# Nanobody design against an Actinomycetes stress-response A/B barrel protein

The target was a stress-response A/B barrel domain-containing protein from Actinomycetes.

Target sequence: MIYHGNRFTFRPGVPREQLDQALESLRNQGRAIPSVRSFVVGRDHGGEFEWGATFVIDDLDGYWEYLVHPSHLHTDRVGLPLVDRFESFDITDDPDPEFGAKVAALHRRRFESDPELTALITGLGSYTGSGAPAPRQG

Starting nanobody: DVQLQESGGGLVQAGGSLRLSCAASGSISEFEIMGWWRQAPGKEREFVARILKSGSTLLADSVKGRFTISIDSAENTLALQMNRLKPEDTAVYYCFAINRTEYWGQGTQVTVSS

Predicted structure:
């Protein structure tokens, strides 16, 4: 079982309607992607970020379905340009010591196959955590 | 430029079986995700089953144990074997395939009579 999630903060001055559209696109991922058992999209409390989403996914095969699903790509297009700070996390009861490296490899495979996505993530003010590409200097 | 065409639908008695097929105009091996959704009259569409390029399968709880999804590499088709059919399975069944773009078939009617 994988609890895949994101924490994020929007750029100053983003119109409320665009914020609401981006948040609704995240909820649509949870409804449209078969491997997502349950999801939460809402305010992130207690930390540095304003918003978050968590998707419960069975395994790494389902994780790949999530990553490459068109509803996920749609959220990237409508949401990532609005986001300043972005963090991903993956909490699992899978005992595989290589789990984190396998998740990173899935994200890298996705980024390498999609120049549009690569351009979108380079526009973020910061991108950290389990799905982040290698840090860039500058 | 990918076309999907379903076949194998029809009328069947409750407890019977049907096998649906989905033929693709291109190589089926290029898709990351393939599967089936269904829609009964007046209802929202419902997930049925999907298979990943890896061979990993997922079935909806309502059909688990009765339906099987598979790839026939020799025929270049996706198949859905439907056993122990119930009247609640009556719907139009749509094939889908995803490689970055989502493609859908036109649907095939399955009707299960009592």
């Amino acid at each position: 079982m994988i609890y895949h999630g994101n924490r994020f903060t929007f750029r100053p001055g983003v119109p409320r309607e665009q914020l609401d559209q981006a948040l609704e696109s995240l909820r649509n991922q949870g409804r449209a992607i078969p491997s997502v058992r349950s999801f939460v999209v809402g305010r992130d409390h207690g930390g540095e970020f304003e918003w978050g989403a968590t998707f419960v996914i069975d395994d790494l095969d389902g994780y790949w379905e999530y990553l490459v699903h068109p509803s996920h790509l749609h959220t990237d297009r409508v949401g990532l340009p609005l986001v300043d700070r972005f963090e991903s996390f993956d909490i699992t009861d899978d005992p595989d010591p290589e789990f984190g490296a396998k998740v990173a490899a899935l994200h890298r495979r996705r980024f390498e196959s999609d120049p549009e996505l690569t351009a979108l993530i380079t526009g973020l003010g910061s991108y950290t955590g389990s799905g982040a590409p290698a840090p860039r200097q500058g | 430029d990918v076309q999907l065409q379903e076949s194998g639908g029809g009328l069947v008695q409750a407890g019977g079986s049907l096998r649906l097929s989905c033929a693709a105009s291109g190589s089926i091996s290029e898709f990351e995700i393939m599967g089936w959704w269904r829609q009964a009259p007046g209802k929202e569409r419902e997930f049925v089953a999907r298979i990943l390029k890896s061979g990993s399968t997922l079935l909806a709880d309502s059909v688990k144990g009765r339906f099987t999804i598979s790839i026939d590499s020799a025929e270049n088709t996706l198949a859905l074997q439907m056993n122990r059919l119930k009247p609640e399975d009556t719907a139009v069944y749509y094939c889908f395939a995803i490689n970055r773009t989502e493609y859908w078939g036109q649907g095939t009617q399955v009707t299960v009579s009592s």

All structures and binding effects described here came from computational prediction, with nothing measured at the bench.

## CDR1 and CDR3 against the target's helices

Step 1 mutated the binder's Ile33 to Val (sequential numbering), and predicted binding was greatly reduced. In CDR1, Ile33 had rested against the target's Glu65 and Val68, whereas the variant could not be placed reliably. Valine is one carbon smaller and may have left this contact underfilled. The starting design remained the incumbent.

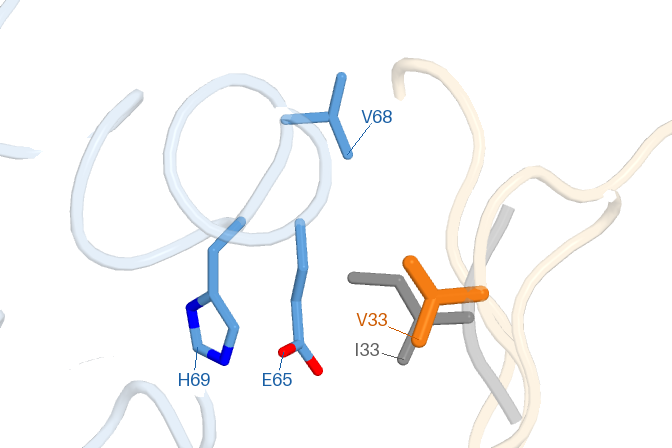
Ile33 to Val, with the old side chain in gray, the new one in orange, and target residues Glu65, Val68 and His69 in blue. In every panel, a dashed line is a polar contact in that particular model; the description keeps to bonds found in a majority of the models.

Step 2 combined Ile98 to Asp with Arg100 to Ala in CDR3 and came out far behind in the prediction. Asp98 still met the target's Pro70, but Ala100 only grazed Pro70 and Leu73, giving up arginine's salt bridges to target Asp114 and Glu116. Either losing those bridges or setting a charge against proline could have been responsible.

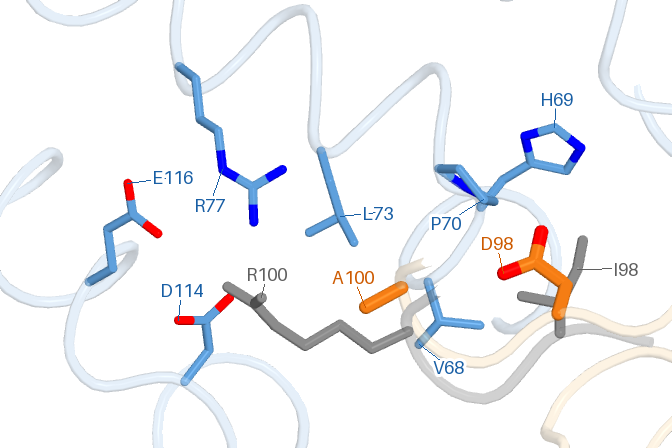
Ile98 to Asp and Arg100 to Ala, near target Pro70, Leu73, Asp114 and Glu116.

Step 3, Glu32 to Trp in CDR1, produced a large predicted loss. The glutamate had lain against the target's Trp64 and Val68, with a hydrogen bond to Trp64 and a salt bridge to Arg109. No dependable binding mode emerged for the variant, perhaps because a bulky, neutral ring could not replace those polar interactions.

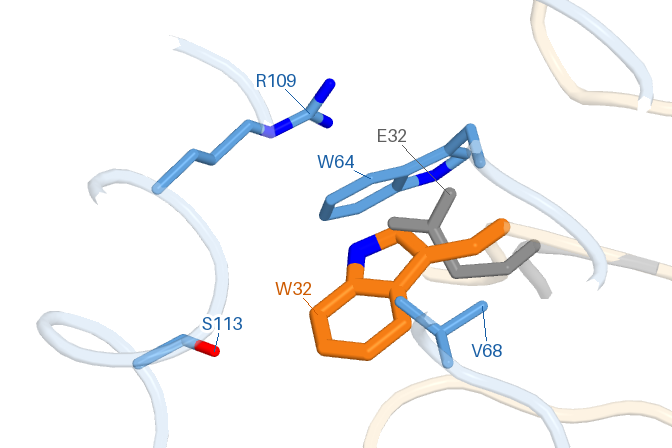
Glu32 to Trp, with target Trp64, Val68 and Arg109.

## CDR2 and the surrounding contacts

Step 4 paired Leu58 to Lys in CDR2 with Thr101 to Asn in CDR3, and predicted binding was improved. Leu58 had touched the target's loop at Pro34. Lysine kept that contact, added Ser35 and formed a salt bridge with target Asp58, while binder position 101 made no consistent contact before or after. Lysine's hydrocarbon stem and charged tip offer a plausible explanation, although the mutations were not separated. This variant became the incumbent despite losing the bridge between binder Glu32 and target Arg109.

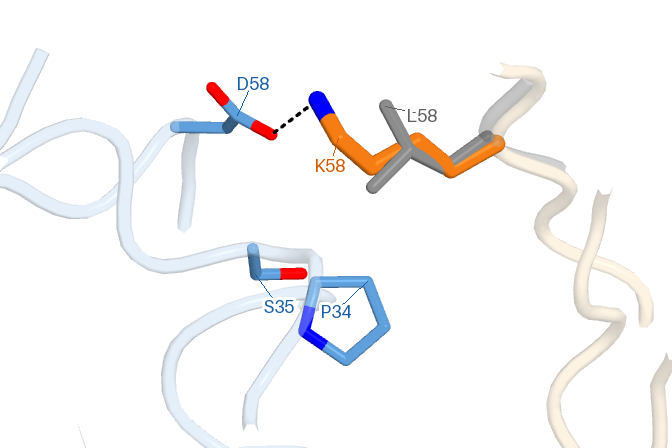
Leu58 to Lys, beside target Pro34, Ser35 and Asp58.

With Ser56 to Tyr, Lys58 to Ile and Arg100 to Ser in step 5, the modelled interaction got much weaker. The mutations removed the charges that had paired with target Asp58, Asp114 and Glu116, and put a large ring where serine had met target Asp61. The variant's placement was too uncertain to show which change mattered most.

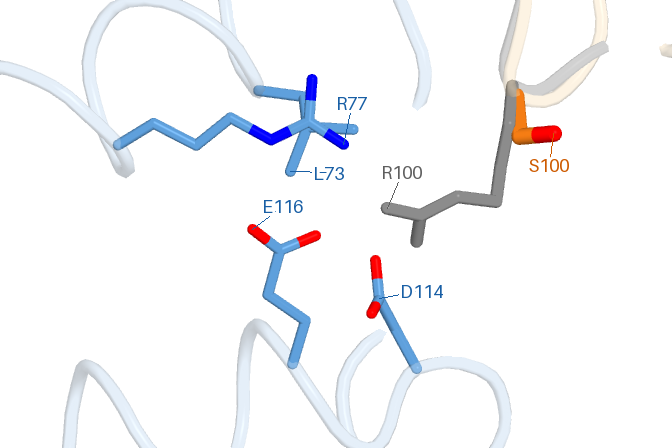
Arg100 to Ser, overlaid on the earlier design's pose, with target Leu73, Arg77, Asp114 and Glu116.

Step 6 introduced Leu52 to Phe and Lys58 to Arg, a pair expected to reduce affinity sharply. Leu52 had sat against the target's Asp61 and Glu65, and Lys58 had bridged to its Asp58. A rigid aromatic ring may have fitted poorly against the helix, but there was no trustworthy complex in which to check this.

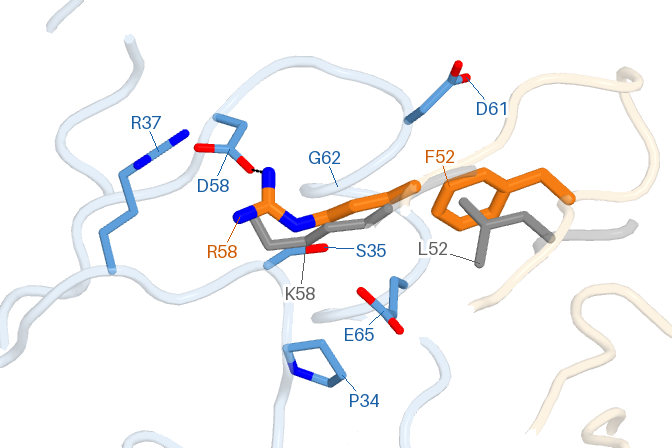
Leu52 to Phe and Lys58 to Arg, with target Pro34, Asp58, Asp61 and Glu65.

In step 7, Arg50 to Tyr, Leu52 to Ile and Ile98 to Leu together gave a large predicted loss. Arg50 in CDR2 had spanned two parts of the target, hydrogen bonding to Ser35 in a loop and forming a salt bridge with Glu65 in a helix. Tyrosine lacks that charge, and the other mutations altered side-chain branching next to target Asp61, Glu65 and Pro70. The new contacts could not be established.

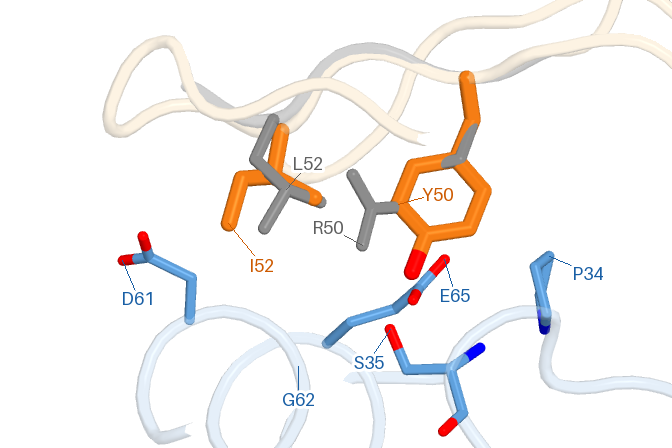
Arg50 to Tyr and Leu52 to Ile, overlaid on the earlier design's pose, with target Pro34, Ser35, Asp61 and Glu65.

Step 8 changed Ile33 to Leu and Ser54 to Asp, and the variant fell far behind in the prediction, with no well-defined position on the target. In the incumbent, Ile33 contacted target Glu65 and Ser54 just brushed target Asp61. Repulsion between the two aspartates, leucine's different shape, or both may have contributed.

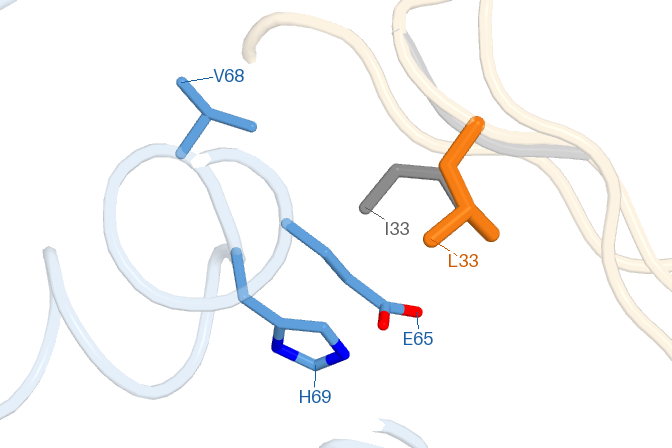
Ile33 to Leu, overlaid on the earlier design's pose, with target Glu65, Val68 and His69.

## The target's Pro70 and acidic side chains

Step 9 mutated Ile98 to Val and yielded a predicted gain. Both side chains lay against the target's Pro70, so the contacts did not explain the difference. A smaller branched residue may simply have fitted the proline ring more comfortably. Val98 joined Lys58 and Asn101 in the incumbent.

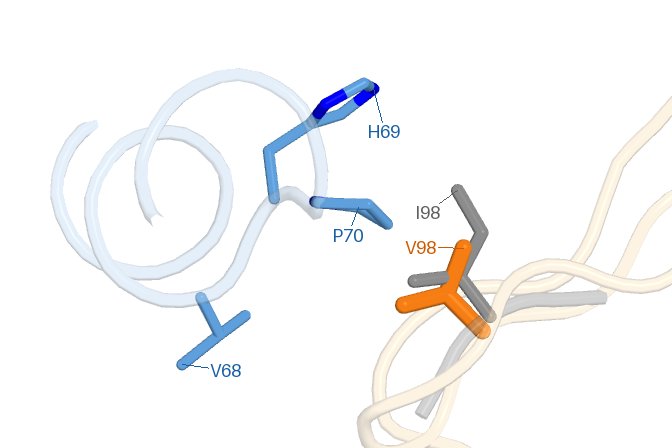
Ile98 to Val, beside target Val68, His69 and Pro70.

After Ser54 to Ala, Ser56 to Arg and Arg100 to Lys in step 10, predicted binding was strongly reduced. Ala54 lost a faint contact with target Asp61, while Arg56 gained a salt bridge to it. Lys100 hydrogen bonded to the backbone of target Ser113, replacing arginine's contact with Leu73 and its bridges to Asp114 and Glu116. Positive charge alone may therefore be insufficient at position 100, where arginine's reach and broad tip could matter, though the other mutations cloud that reading.

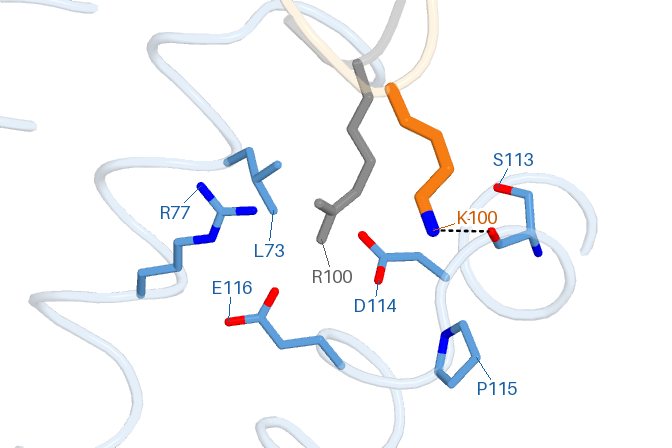
Arg100 to Lys, with target Leu73, Ser113, Asp114 and Glu116.

Step 11 tested Lys58 to Arg alone, and the modelled interaction got weaker. Arginine kept the contacts with target Pro34, Ser35 and Asp58 and added a hydrogen bond to the Pro34 backbone. It also came close to the target's Arg37, whose like charge may have outweighed that bond. Lys58 stayed, and this milder loss suggested that Phe52 had contributed to the larger one in step 6.

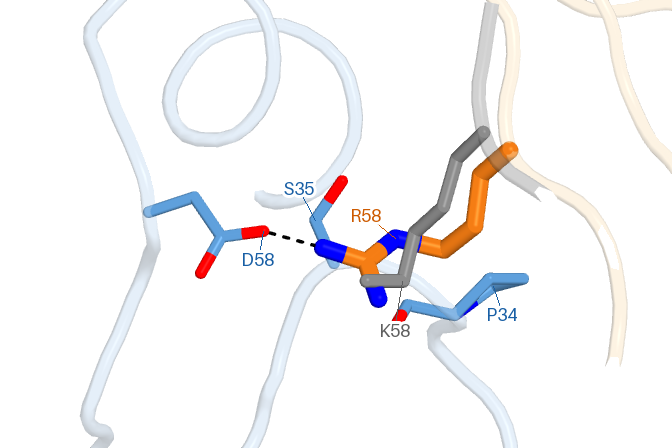
Lys58 to Arg, beside target Pro34, Ser35 and Asp58.

## CDR1 and the binder's arginines

Step 12 combined Glu30 to Asp and Phe31 to Leu in CDR1 with Asn99 to Arg in CDR3, and it came out ahead in the prediction. None of these positions touched the target consistently before or after, so direct contacts offered no explanation. An effect on loop shape or overall charge was possible. All three mutations passed into the incumbent.

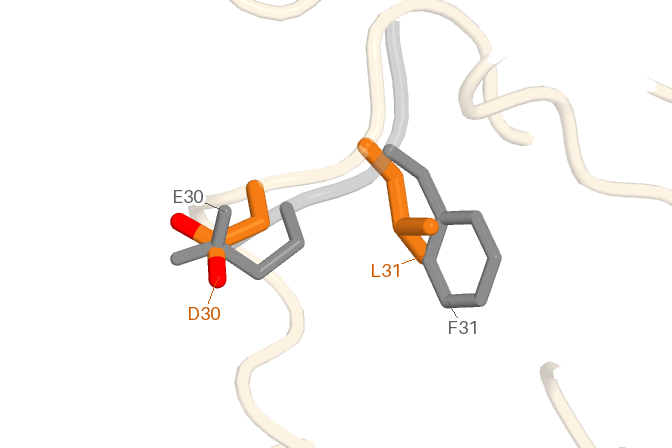
Glu30 to Asp and Phe31 to Leu, with no target residue near enough to be drawn.

Glu32 to Leu, in step 13, was expected to reduce affinity. Leucine still met the target's Val68 but lost both the packing and the hydrogen bond with Trp64. Together with step 3, this suggested that the site favored a hydrogen-bond acceptor over hydrophobic bulk, even without the bridge to target Arg109.

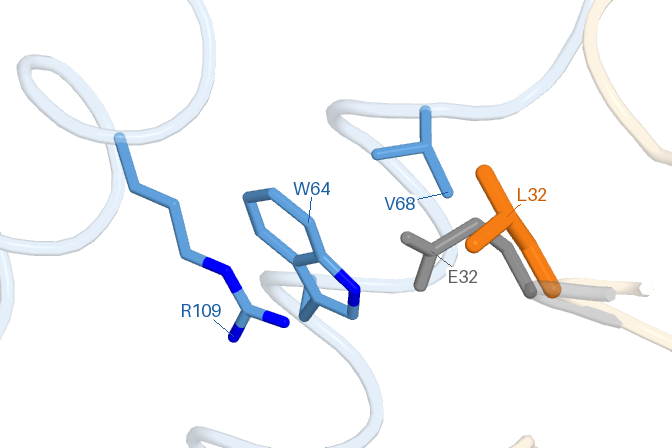
Glu32 to Leu, with target Trp64, Val68 and Arg109.

Step 14 brought in Arg100 to Leu and Asn101 to His, at a large predicted loss. Leu100 only skimmed the target's Leu73, Ser113 and Asp114 and could form no salt bridges, while His101 lost asparagine's slight contact with target Pro70. As in steps 2 and 10, the missing bridges to Asp114 and Glu116 were a likely cause.

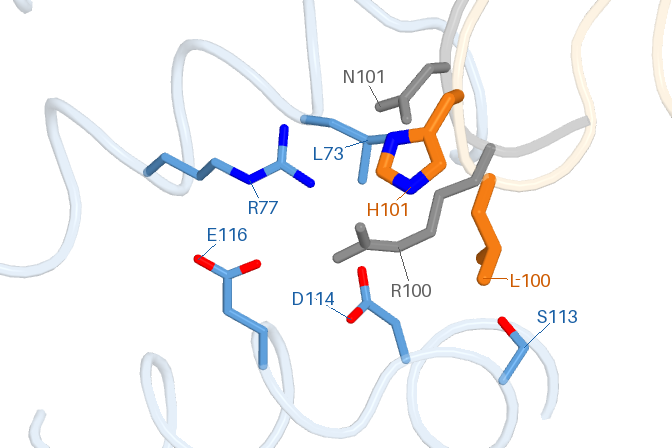
Arg100 to Leu and Asn101 to His, near target Leu73, Ser113, Asp114 and Glu116.

In step 15, Arg50 to Val and Ser54 to Thr made the modelled interaction far weaker. Valine could supply neither arginine's hydrogen bond to target Ser35 nor its bridge to Glu65. That seemed more consequential than enlarging Ser54, which scarcely reached target Asp61, but the variant had no reliable bound structure and neither mutation was tested alone.

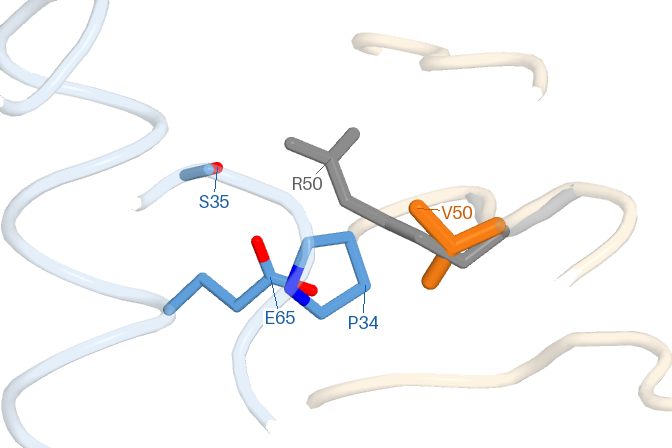
Arg50 to Val, overlaid on the earlier design's pose, with target Pro34, Ser35 and Glu65.

## The interface as a whole

The best design was the incumbent from step 12, which carried Glu30 to Asp, Phe31 to Leu, Leu58 to Lys, Ile98 to Val, Asn99 to Arg and Thr101 to Asn. Its predicted binding was greatly improved over the start, and its interface was modelled with confidence.

Final nanobody: DVQLQESGGGLVQAGGSLRLSCAASGSISDLEIMGWWRQAPGKEREFVARILKSGSTKLADSVKGRFTISIDSAENTLALQMNRLKPEDTAVYYCFAVRRNEYWGQGTQVTVSS

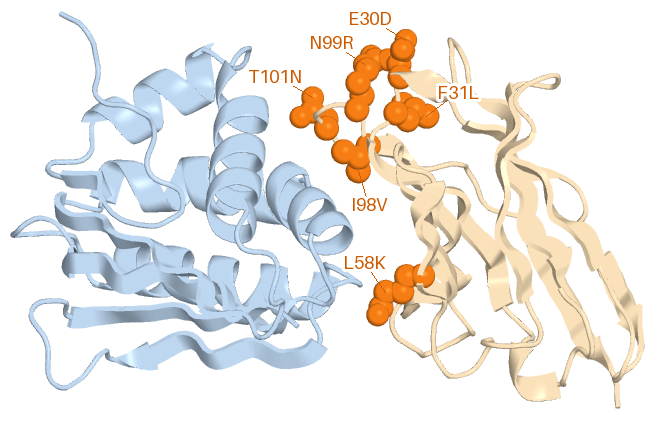
The whole final complex, with the target in pale blue, the binder in pale orange and the side chains that differ from the start as orange spheres.

The predictions favored matching the target's acidic residues with particular basic side chains: binder Arg50 for Glu65, Lys58 for Asp58, and Arg100 for Asp114 and Glu116. Every variant lacking either arginine fell far behind, although each also carried other mutations. At binder position 32, they preferred glutamate, which accepted a hydrogen bond from target Trp64.

The favored nonpolar contacts appeared sensitive to size. Binder Ile33 lay against target Glu65, Val68 and His69, Leu52 against Asp61 and Glu65, and Val98 against Pro70. The framework's Trp37 and Phe47 met target Ala32 and Pro34, respectively, but were never varied.

Single mutations argued against valine at binder position 33, leucine or tryptophan at 32, and arginine at 58. Combined mutations gave less certain grounds to avoid replacing Arg50 or Arg100, adding bulk at 52 or 56, or placing an acid at 54 or 98.